# Designing a minibinder for an ABM domain-containing protein

Target sequence: MYLVVFRNRKRADIDSAAYAADADRMDELARAQPGFLSFKSYVADDGEVIALSEWADEAAALAWRRVAEHAEVQAKGRRDYYESYTLFAGTPGRVHRFPSEPTDGAEPADRAEPC

Starting binder: DEQYEEIFGLILDFLVAFYKAVKKGKSLEDLQKLYKEALKEMEEEVKKNPESEESKKLVEEFKKKGEELLKSMKENGKLDMELWKKFFNFLADQ

Folding the sequences together gives this model.
């Protein structure tokens, strides 16, 4: 599993309908990528967004990033949506899920519990 | 190069539309139409600056991979995920 987190703030004066259409295109493209597992975005009370994606491996996430960079260059001449952003990407050192899988999946060991 | 990036964008638009059409169960005829329309648009874009060899190569690779996908769809009745993966990996390497 390879995790990508896109933390961003949008400019105040963007075309919201154009942004929504471009975001839908990117979402559809990501879901079509081999190795895509999941995507969800979260909006904080102050308007900051975290977009979280999960990929089968680093190769899949890197392939997606390279494709996404081209899509962003194509849109750049018409729109600039972000005031700021930070991209975090990596393999999680630890993953714990609750509830566990419905098959006799082993519960994480006690020392695997989050602090 | 603006023309190269425009053609790259047209390929991405095709991949999205094609994947959606496959998921919706569209006919092979509909999928072939999507491919032909995308290719025509790319060829018209190349004509705007016919000096770009890299743009021509990008369109030729699109043709090769698109025809492989359609041939496999015709023979197997479903999207060949290995060909689909190769298509995306080709784009990622650009």
């Amino acid at each position: 599993m390879y995790l990508v987190v896109f933390r961003n703030r949008k400019r105040a004066d963007i075309d919201s309908a154009a942004y929504a259409a471009d975001a839908d295109r990117m979402d559809e493209l990501a879901r079509a990528q081999p190795g895509f597992l999941s995507f969800k975005s979260y909006v904080a009370d102050d308007g900051e967004v975290i977009a979280l994606s999960e990929w089968a491996d680093e190769a899949a996430a890197l392939a997606w990033r390279r494709v996404a960079e081209h899509a962003e260059v194509q849109a750049k001449g018409r729109r600039d949506y972000y005031e700021s952003y930070t991209l975090f990407a990596g393999t999680p050192g630890r993953v714990h899920r609750f509830p566990s899988e419905p098959t006799d999946g082993a519960e994480p060991a006690d020392r695997a519990e989050p602090c | 190069d603006e023309q190269y990036e425009e053609i790259f964008g047209l390929i991405l638009d095709f991949l999205v539309a094609f994947y959606k059409a496959v998921k919706k169960g569209k006919s092979l005829e509909d999928l072939q139409k999507l491919y032909k329309e995308a290719l025509k648009e790319m060829e018209e874009e190349v004509k705007k600056n016919p000096e770009s060899e890299e743009s021509k190569k990008l369109v030729e690779e699109f043709k090769k991979k698109g025809e492989e996908l359609l041939k496999s769809m015709k023979e197997n009745g479903k999207l060949d995920m290995e060909l689909w993966k190769k298509f995306f990996n080709f784009l990622a390497d650009q």

All structures and binding changes here are computer predictions, untested in the lab.

## The contact faces of helices 1 and 4

Binder Asp13 forms a salt bridge with target Arg25, Lys20 pairs with target Glu28, and Lys85 rests on target Pro34. Does the D13E, K20Y, K85R variant outperform the starting design, our incumbent?

No, it is predicted to underperform badly, with no reliable pose. Disturbed salt bridges may be responsible, though no substitution can be singled out.

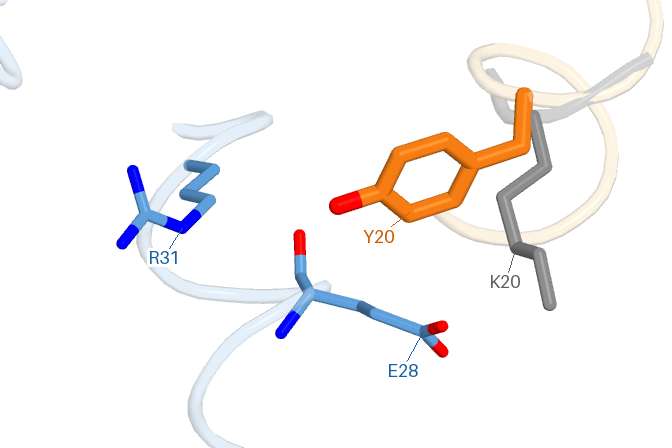
K20Y overlaid on the incumbent's pose near target Glu28 and Arg31, with the old side chain gray, the new one orange and target residues blue. Each close-up shows one of several predicted models, with close polar atoms joined by dashes; some don't hold up in repeat predictions, and the text doesn't count them.

Binder Phe88 nestles against target Leu29, Ala32, Gln33 and Pro34. Does F88Y reduce the binder's hold?

No, the predicted hold is about the same, and Phe88 stays. Tyrosine keeps those contacts, reaches target Trp64 and Val67, and hydrogen-bonds to the backbone of target Leu29. Extra contacts need not bring a gain.

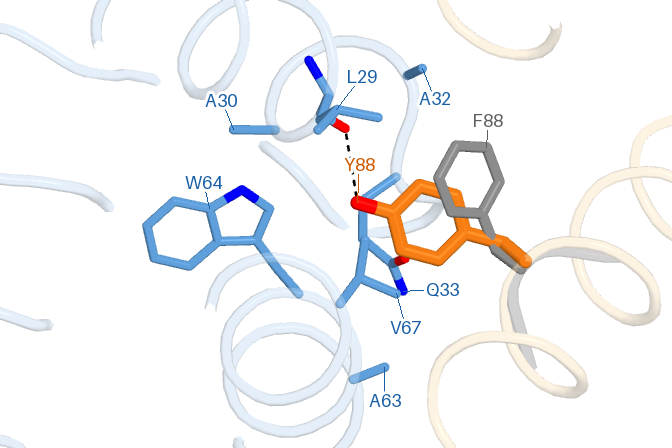
F88Y among target Leu29, Ala32, Gln33, Trp64 and Val67.

Binder Phe8 touches target His70, Leu12 meets target Leu29, Val67 and Ala71, and Phe88 covers the target's Leu29–Pro34 patch. Briefly: F8H, L12S, F88R and binding?

Together they severely impair predicted binding, leaving no dependable pose. Polar replacements probably strip away too much hydrophobic packing.

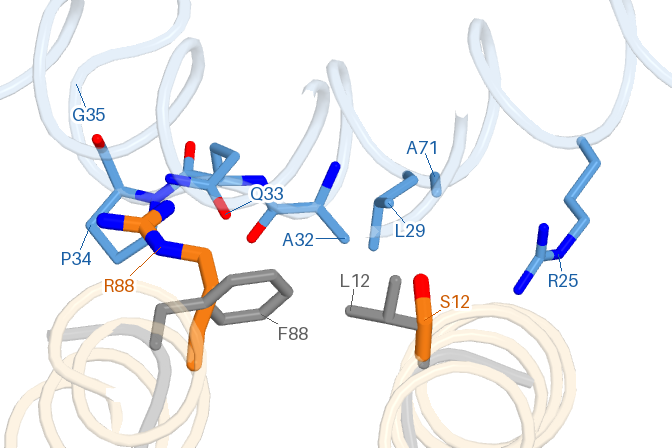
F88R and L12S overlaid on the incumbent's pose near target Leu29, Ala32, Pro34 and Ala71.

## The start of helix 1

Binder Glu6 has no steady target contact. Does the E6K variant bind more tightly than the incumbent?

Yes, it is predicted to, and it becomes the incumbent. Lys6 only grazes target Gln74. Elsewhere, binder Trp84 gains packing with target Pro34, while binder Lys20 loses its packing with target Glu28. These shifts do not clearly explain the gain.

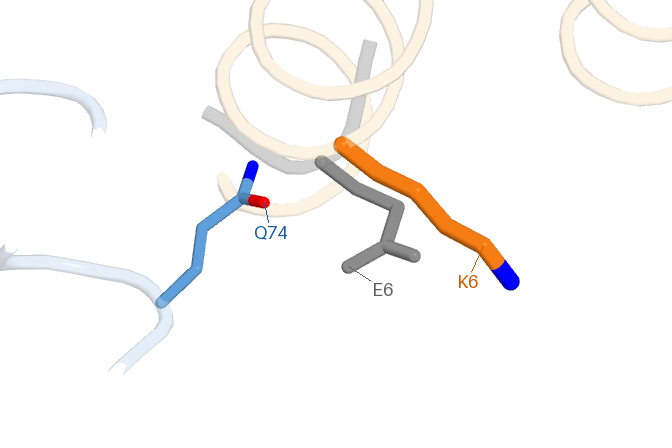
E6K beside target Gln74.

Binder Phe8 leans on target His70. Is F8Y deleterious to binding?

No, it is computed to be advantageous and is carried forward. Tyr8 leans on the same histidine. A ring with a polar tip may suit this spot, though no new contact shows why.

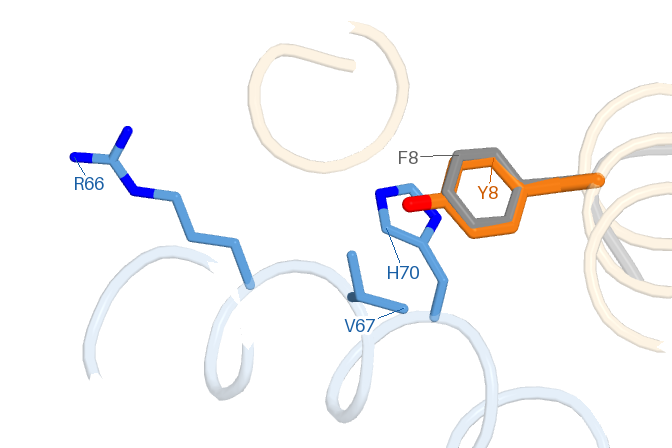
F8Y near target Arg66, Val67 and His70.

## The hydrophobic patch around target Leu29

Binder Phe88 still spans target Leu29, Ala32, Gln33 and Pro34. Does the F88H variant outperform the incumbent?

No, they are predicted to perform alike, so Phe88 remains. His88 retains only target Gln33 and Pro34, and binder Ala92 loses the packing it has by now acquired with target Arg66. The wider footprint seems dispensable here.

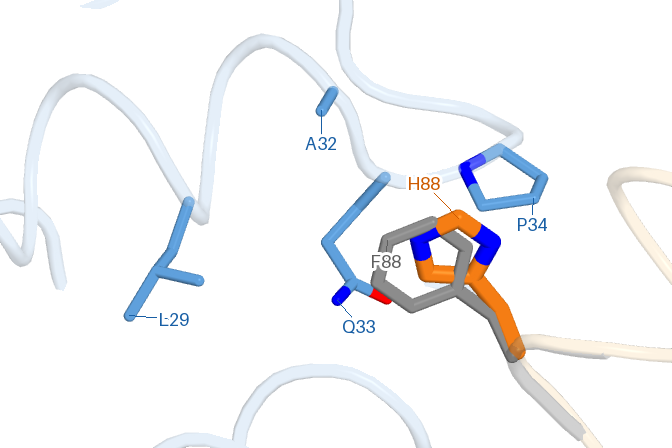
F88H beside target Leu29, Ala32, Gln33 and Pro34.

With binder Phe88 on that same patch, does F88M reduce the hold?

Yes, the modelled hold is reduced, and the variant is dropped. Met88 touches only target Gln33 and Pro34, while binder Trp84 and Ala92 lose packing with target Pro34 and Arg66, respectively. Histidine preserves the Trp84 contact, so a ring may help support neighboring residues in this design.

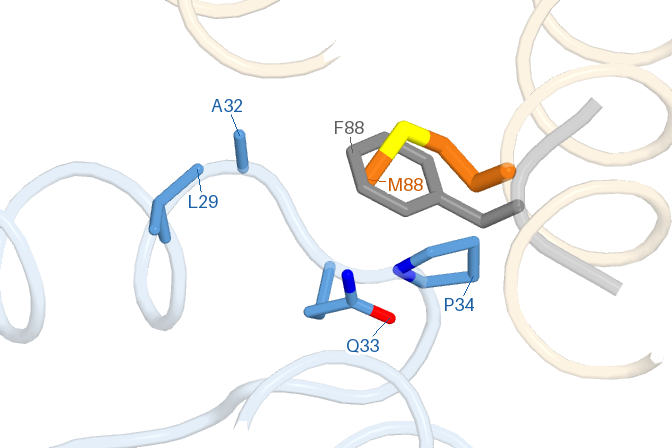
F88M beside target Leu29, Ala32, Gln33 and Pro34.

Binder Glu5 hydrogen-bonds with target His70 and Gln74, Asp13 pairs with target Arg25, and Leu12 and Phe88 both touch target Leu29. Briefly: E5S, L12D, D13L, F88M and binding?

They greatly impair predicted binding, and no credible pose emerges. Placing a charge on a hydrophobic surface while removing a salt bridge is a plausible cause.

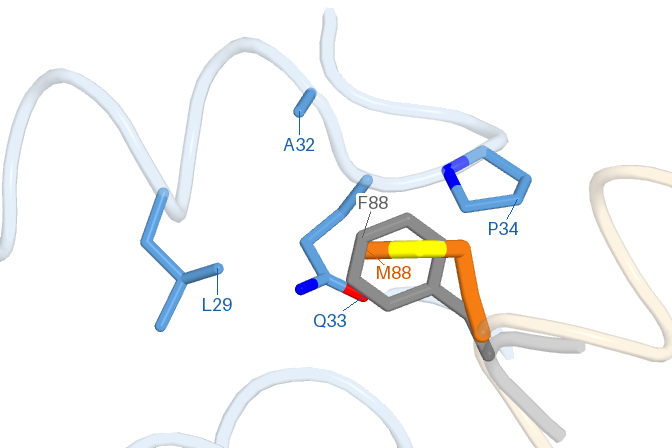
This variant's F88M substitution near target Leu29, Ala32, Gln33 and Pro34.

Binder Val16 lies against target Glu28 and Leu29, and Asn89 brushes target Ala63. Binder Ser55 and Gly66, in helix 3, make no steady target contact. Does the V16I, S55T, G66V, N89Q variant bind more tightly?

Yes, more tightly in the prediction, and all four substitutions are kept. Their contact partners are unchanged. Isoleucine may fill its space better, or helix 3 may alter the fold, but the effects cannot be separated.

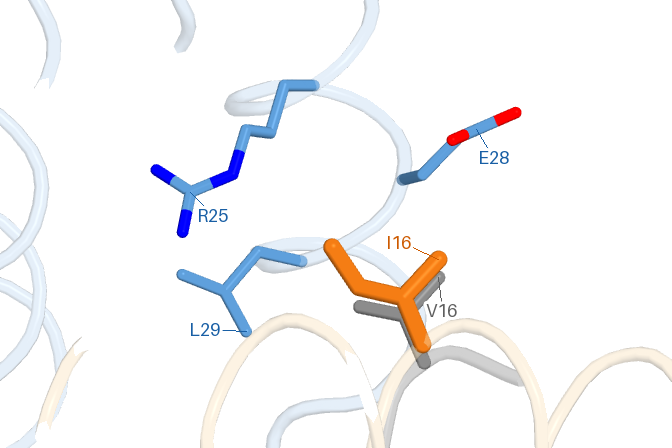
V16I near target Arg25, Glu28 and Leu29.

## The rim and the supporting scaffold

Binder Tyr8 contacts target His70, Tyr19 meets target Ala32, and Ala92 sits against target Ala63 and Arg66. Is combining Y8V, Y19R and A92T deleterious?

Yes, it is predicted to be highly deleterious. The new residues keep those partners, but position 92 loses a backbone hydrogen bond to target Arg66. Binder Glu5 and Leu12 also lose packing with target His70 and Val67, respectively. Removing two rings and enlarging the alanine may spoil the fit.

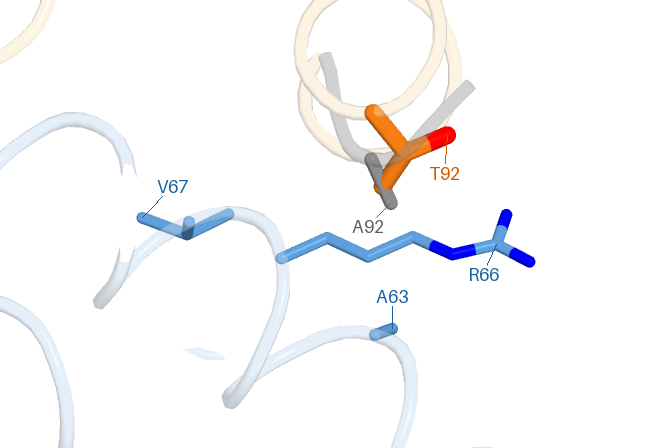
A92T near target Ala63, Arg66 and Val67.

Binder Glu37, in helix 2, has no steady target partner. Does the E37D variant outperform the incumbent?

No, their computed binding is alike, and Glu37 stays. Aspartate keeps the charge and likewise finds no partner, which probably explains the tie.

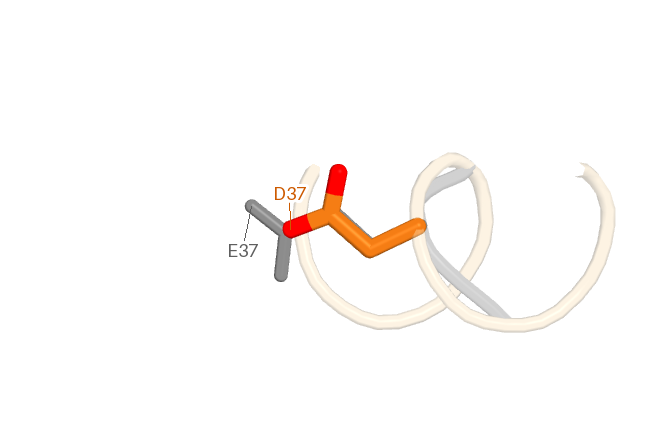
E37D, with no target residue close enough to draw.

## Along helices 1 and 4

Binder Tyr8 touches target His70, Asp13 pairs with target Arg25, and Ile16 meets target Glu28 and Leu29. Do Y8F, D13E and I16F reduce the hold?

Yes, the predicted hold falls sharply, with no trustworthy pose. Y8F undoes an earlier gain, and the larger side chains at 13 and 16 may fit poorly.

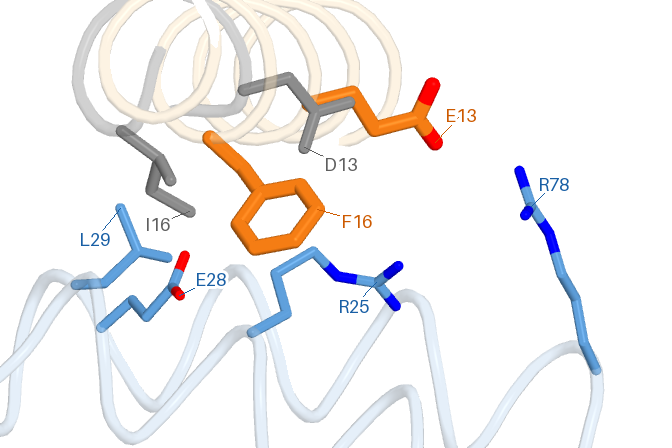
I16F and D13E overlaid on the incumbent's pose near target Arg25, Glu28 and Leu29.

Binder Gln89 just brushes target Ala63. Briefly: Q89K and binding?

Essentially no effect is predicted, so Gln89 remains. Lysine makes no steady target contact, suggesting that the light touch matters little.

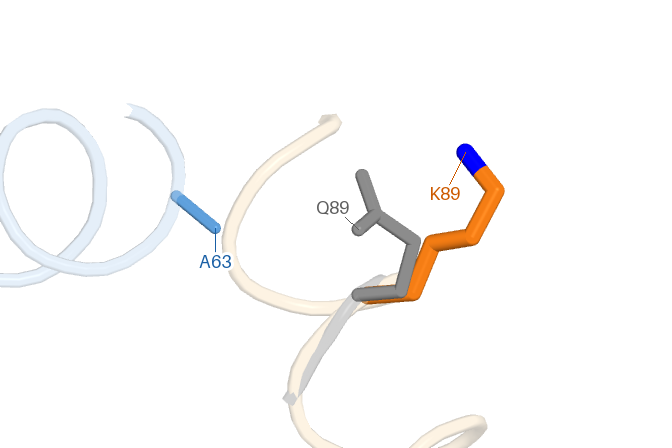
Q89K near target Ala63.

Binder Leu15 and Leu69 lack steady target contacts, while Phe88 now touches target Ala32, Gln33 and Pro34. Does the L15V, L69I, F88M variant bind more tightly?

Yes, tighter binding is predicted, making it the incumbent. Val15 reaches target Leu29, Ile69 has no steady target contact, and Met88 keeps only target Pro34. F88M alone was unfavorable earlier, so the accompanying substitutions may outweigh its cost, or its changed surroundings may suit it better.

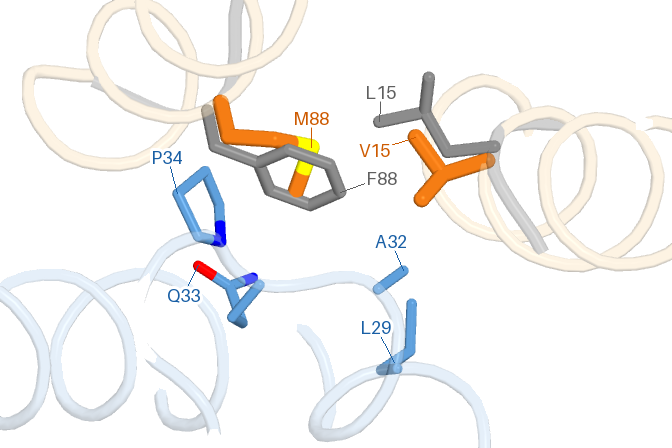
F88M and L15V near target Leu29, Ala32, Gln33 and Pro34.

The binder's terminal Gln94 grazes target His70. Is Q94N deleterious?

No, it is computed to be neutral and is not adopted. Asn94 makes a backbone hydrogen bond with target His70, and binder Glu5 gains a hydrogen bond to target Gln74. Binder Leu12 loses target Val67, perhaps offsetting those additions.

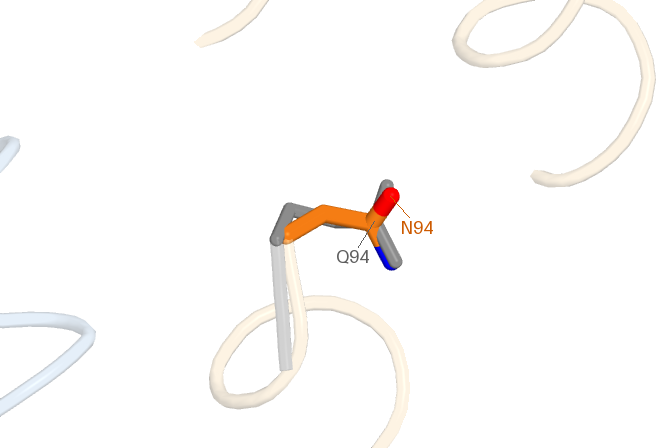
Q94N, with no target residue close enough to draw.

Binder Tyr8 meets target His70, Asp13 pairs with target Arg25, and Leu12 and Val15 share target Leu29. Does the Y8M, L12Y, D13N, V15Y variant outperform the incumbent?

No, its predicted binding is far poorer, and its placement is uncertain. The bulky tyrosines may crowd the hydrophobic patch, while asparagine cannot form the salt bridge.

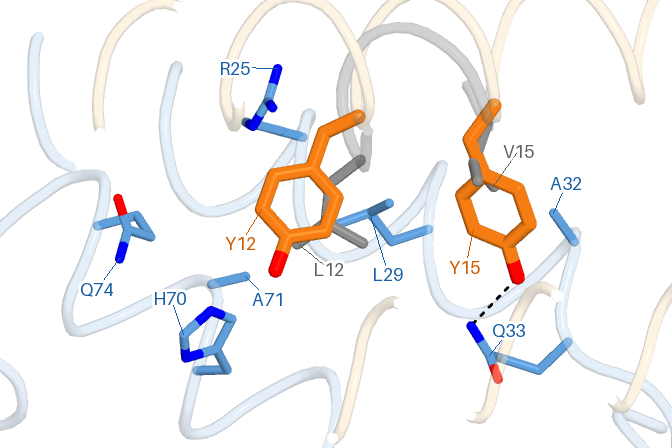
L12Y and V15Y overlaid on the incumbent's pose near target Arg25, Leu29, Ala32 and Ala71.

Binder Leu12 contacts target Leu29, Val67 and Ala71, Lys85 rests on target Pro34, and Asp93 forms a salt bridge with target Arg66. Do L12N, K85L and D93T reduce the hold?

Yes, the modelled hold weakens, and the incumbent stands. Leu85 still meets target Pro34, but Asn12 keeps only target Leu29. Thr93 loses the salt bridge, and binder Ala92 its packing, with target Arg66. Both lost packing and lost charge pairing probably contribute.

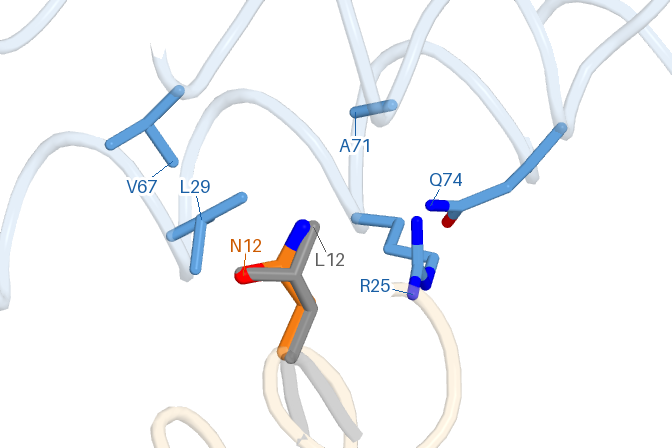
L12N near target Leu29, Val67 and Ala71.

Binder Lys20 forms a salt bridge with target Glu28. Briefly: K20H and binding?

No appreciable effect is predicted, and Lys20 stays. His20 has no steady target contact, and binder Ala92 loses packing with target Arg66. The Lys20 salt bridge appears expendable, perhaps because water competes for these charges.

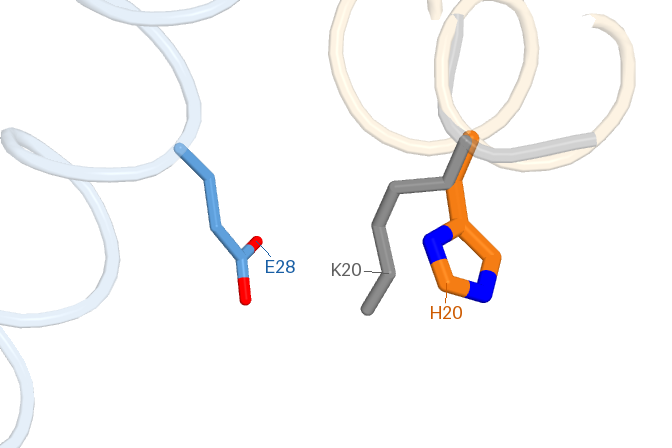
K20H beside target Glu28.

## What the target wants

The best design carries E6K, F8Y, L15V, V16I, S55T, G66V, L69I, F88M and N89Q. It is predicted to bind far better than the start, with a confidently modelled interface.

Its sequence: DEQYEKIYGLILDFVIAFYKAVKKGKSLEDLQKLYKEALKEMEEEVKKNPESEETKKLVEEFKKKVEEILKSMKENGKLDMELWKKFMQFLADQ

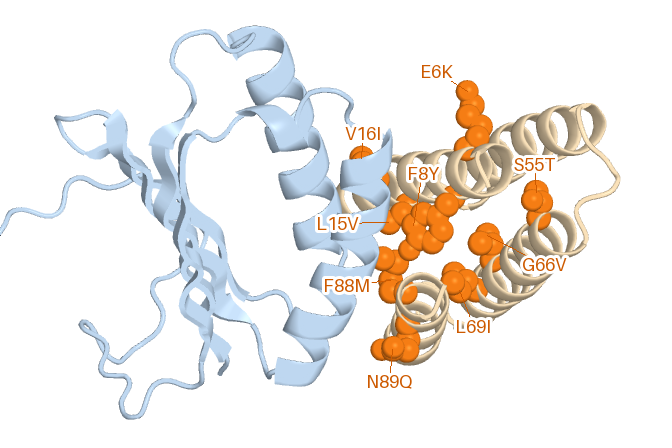
The final complex, with the target pale blue, the binder pale orange and side chains that differ from the start as orange spheres.

The predictions favor medium-sized aliphatic side chains on helix 1 around target Leu29: binder Leu12, which also reaches target Val67 and Ala71, alongside Val15 and Ile16. They prefer tyrosine to phenylalanine at binder position 8, facing target His70, and lysine to glutamate at position 6. Only these two gains come from isolated substitutions.

Binder Tyr19, Trp84, Lys85 and Met88 cover the target's Ala32–Pro34 stretch, while the small Ala92 fits against target Ala63 and Arg66. Position 88 accepts phenylalanine, tyrosine or histidine, whereas methionine succeeds only in company with other substitutions. The favored design also keeps binder Glu5 hydrogen-bonded to target His70, and Asp13 and Asp93 paired with target Arg25 and Arg66. Binder positions 20, 37, 89 and 94 tolerate the single substitutions tried.

The predictions argue against polar residues at binder position 12, bulky rings at 12, 15 or 16, and replacing the arginine-facing aspartates, although each warning rests on variants with several substitutions.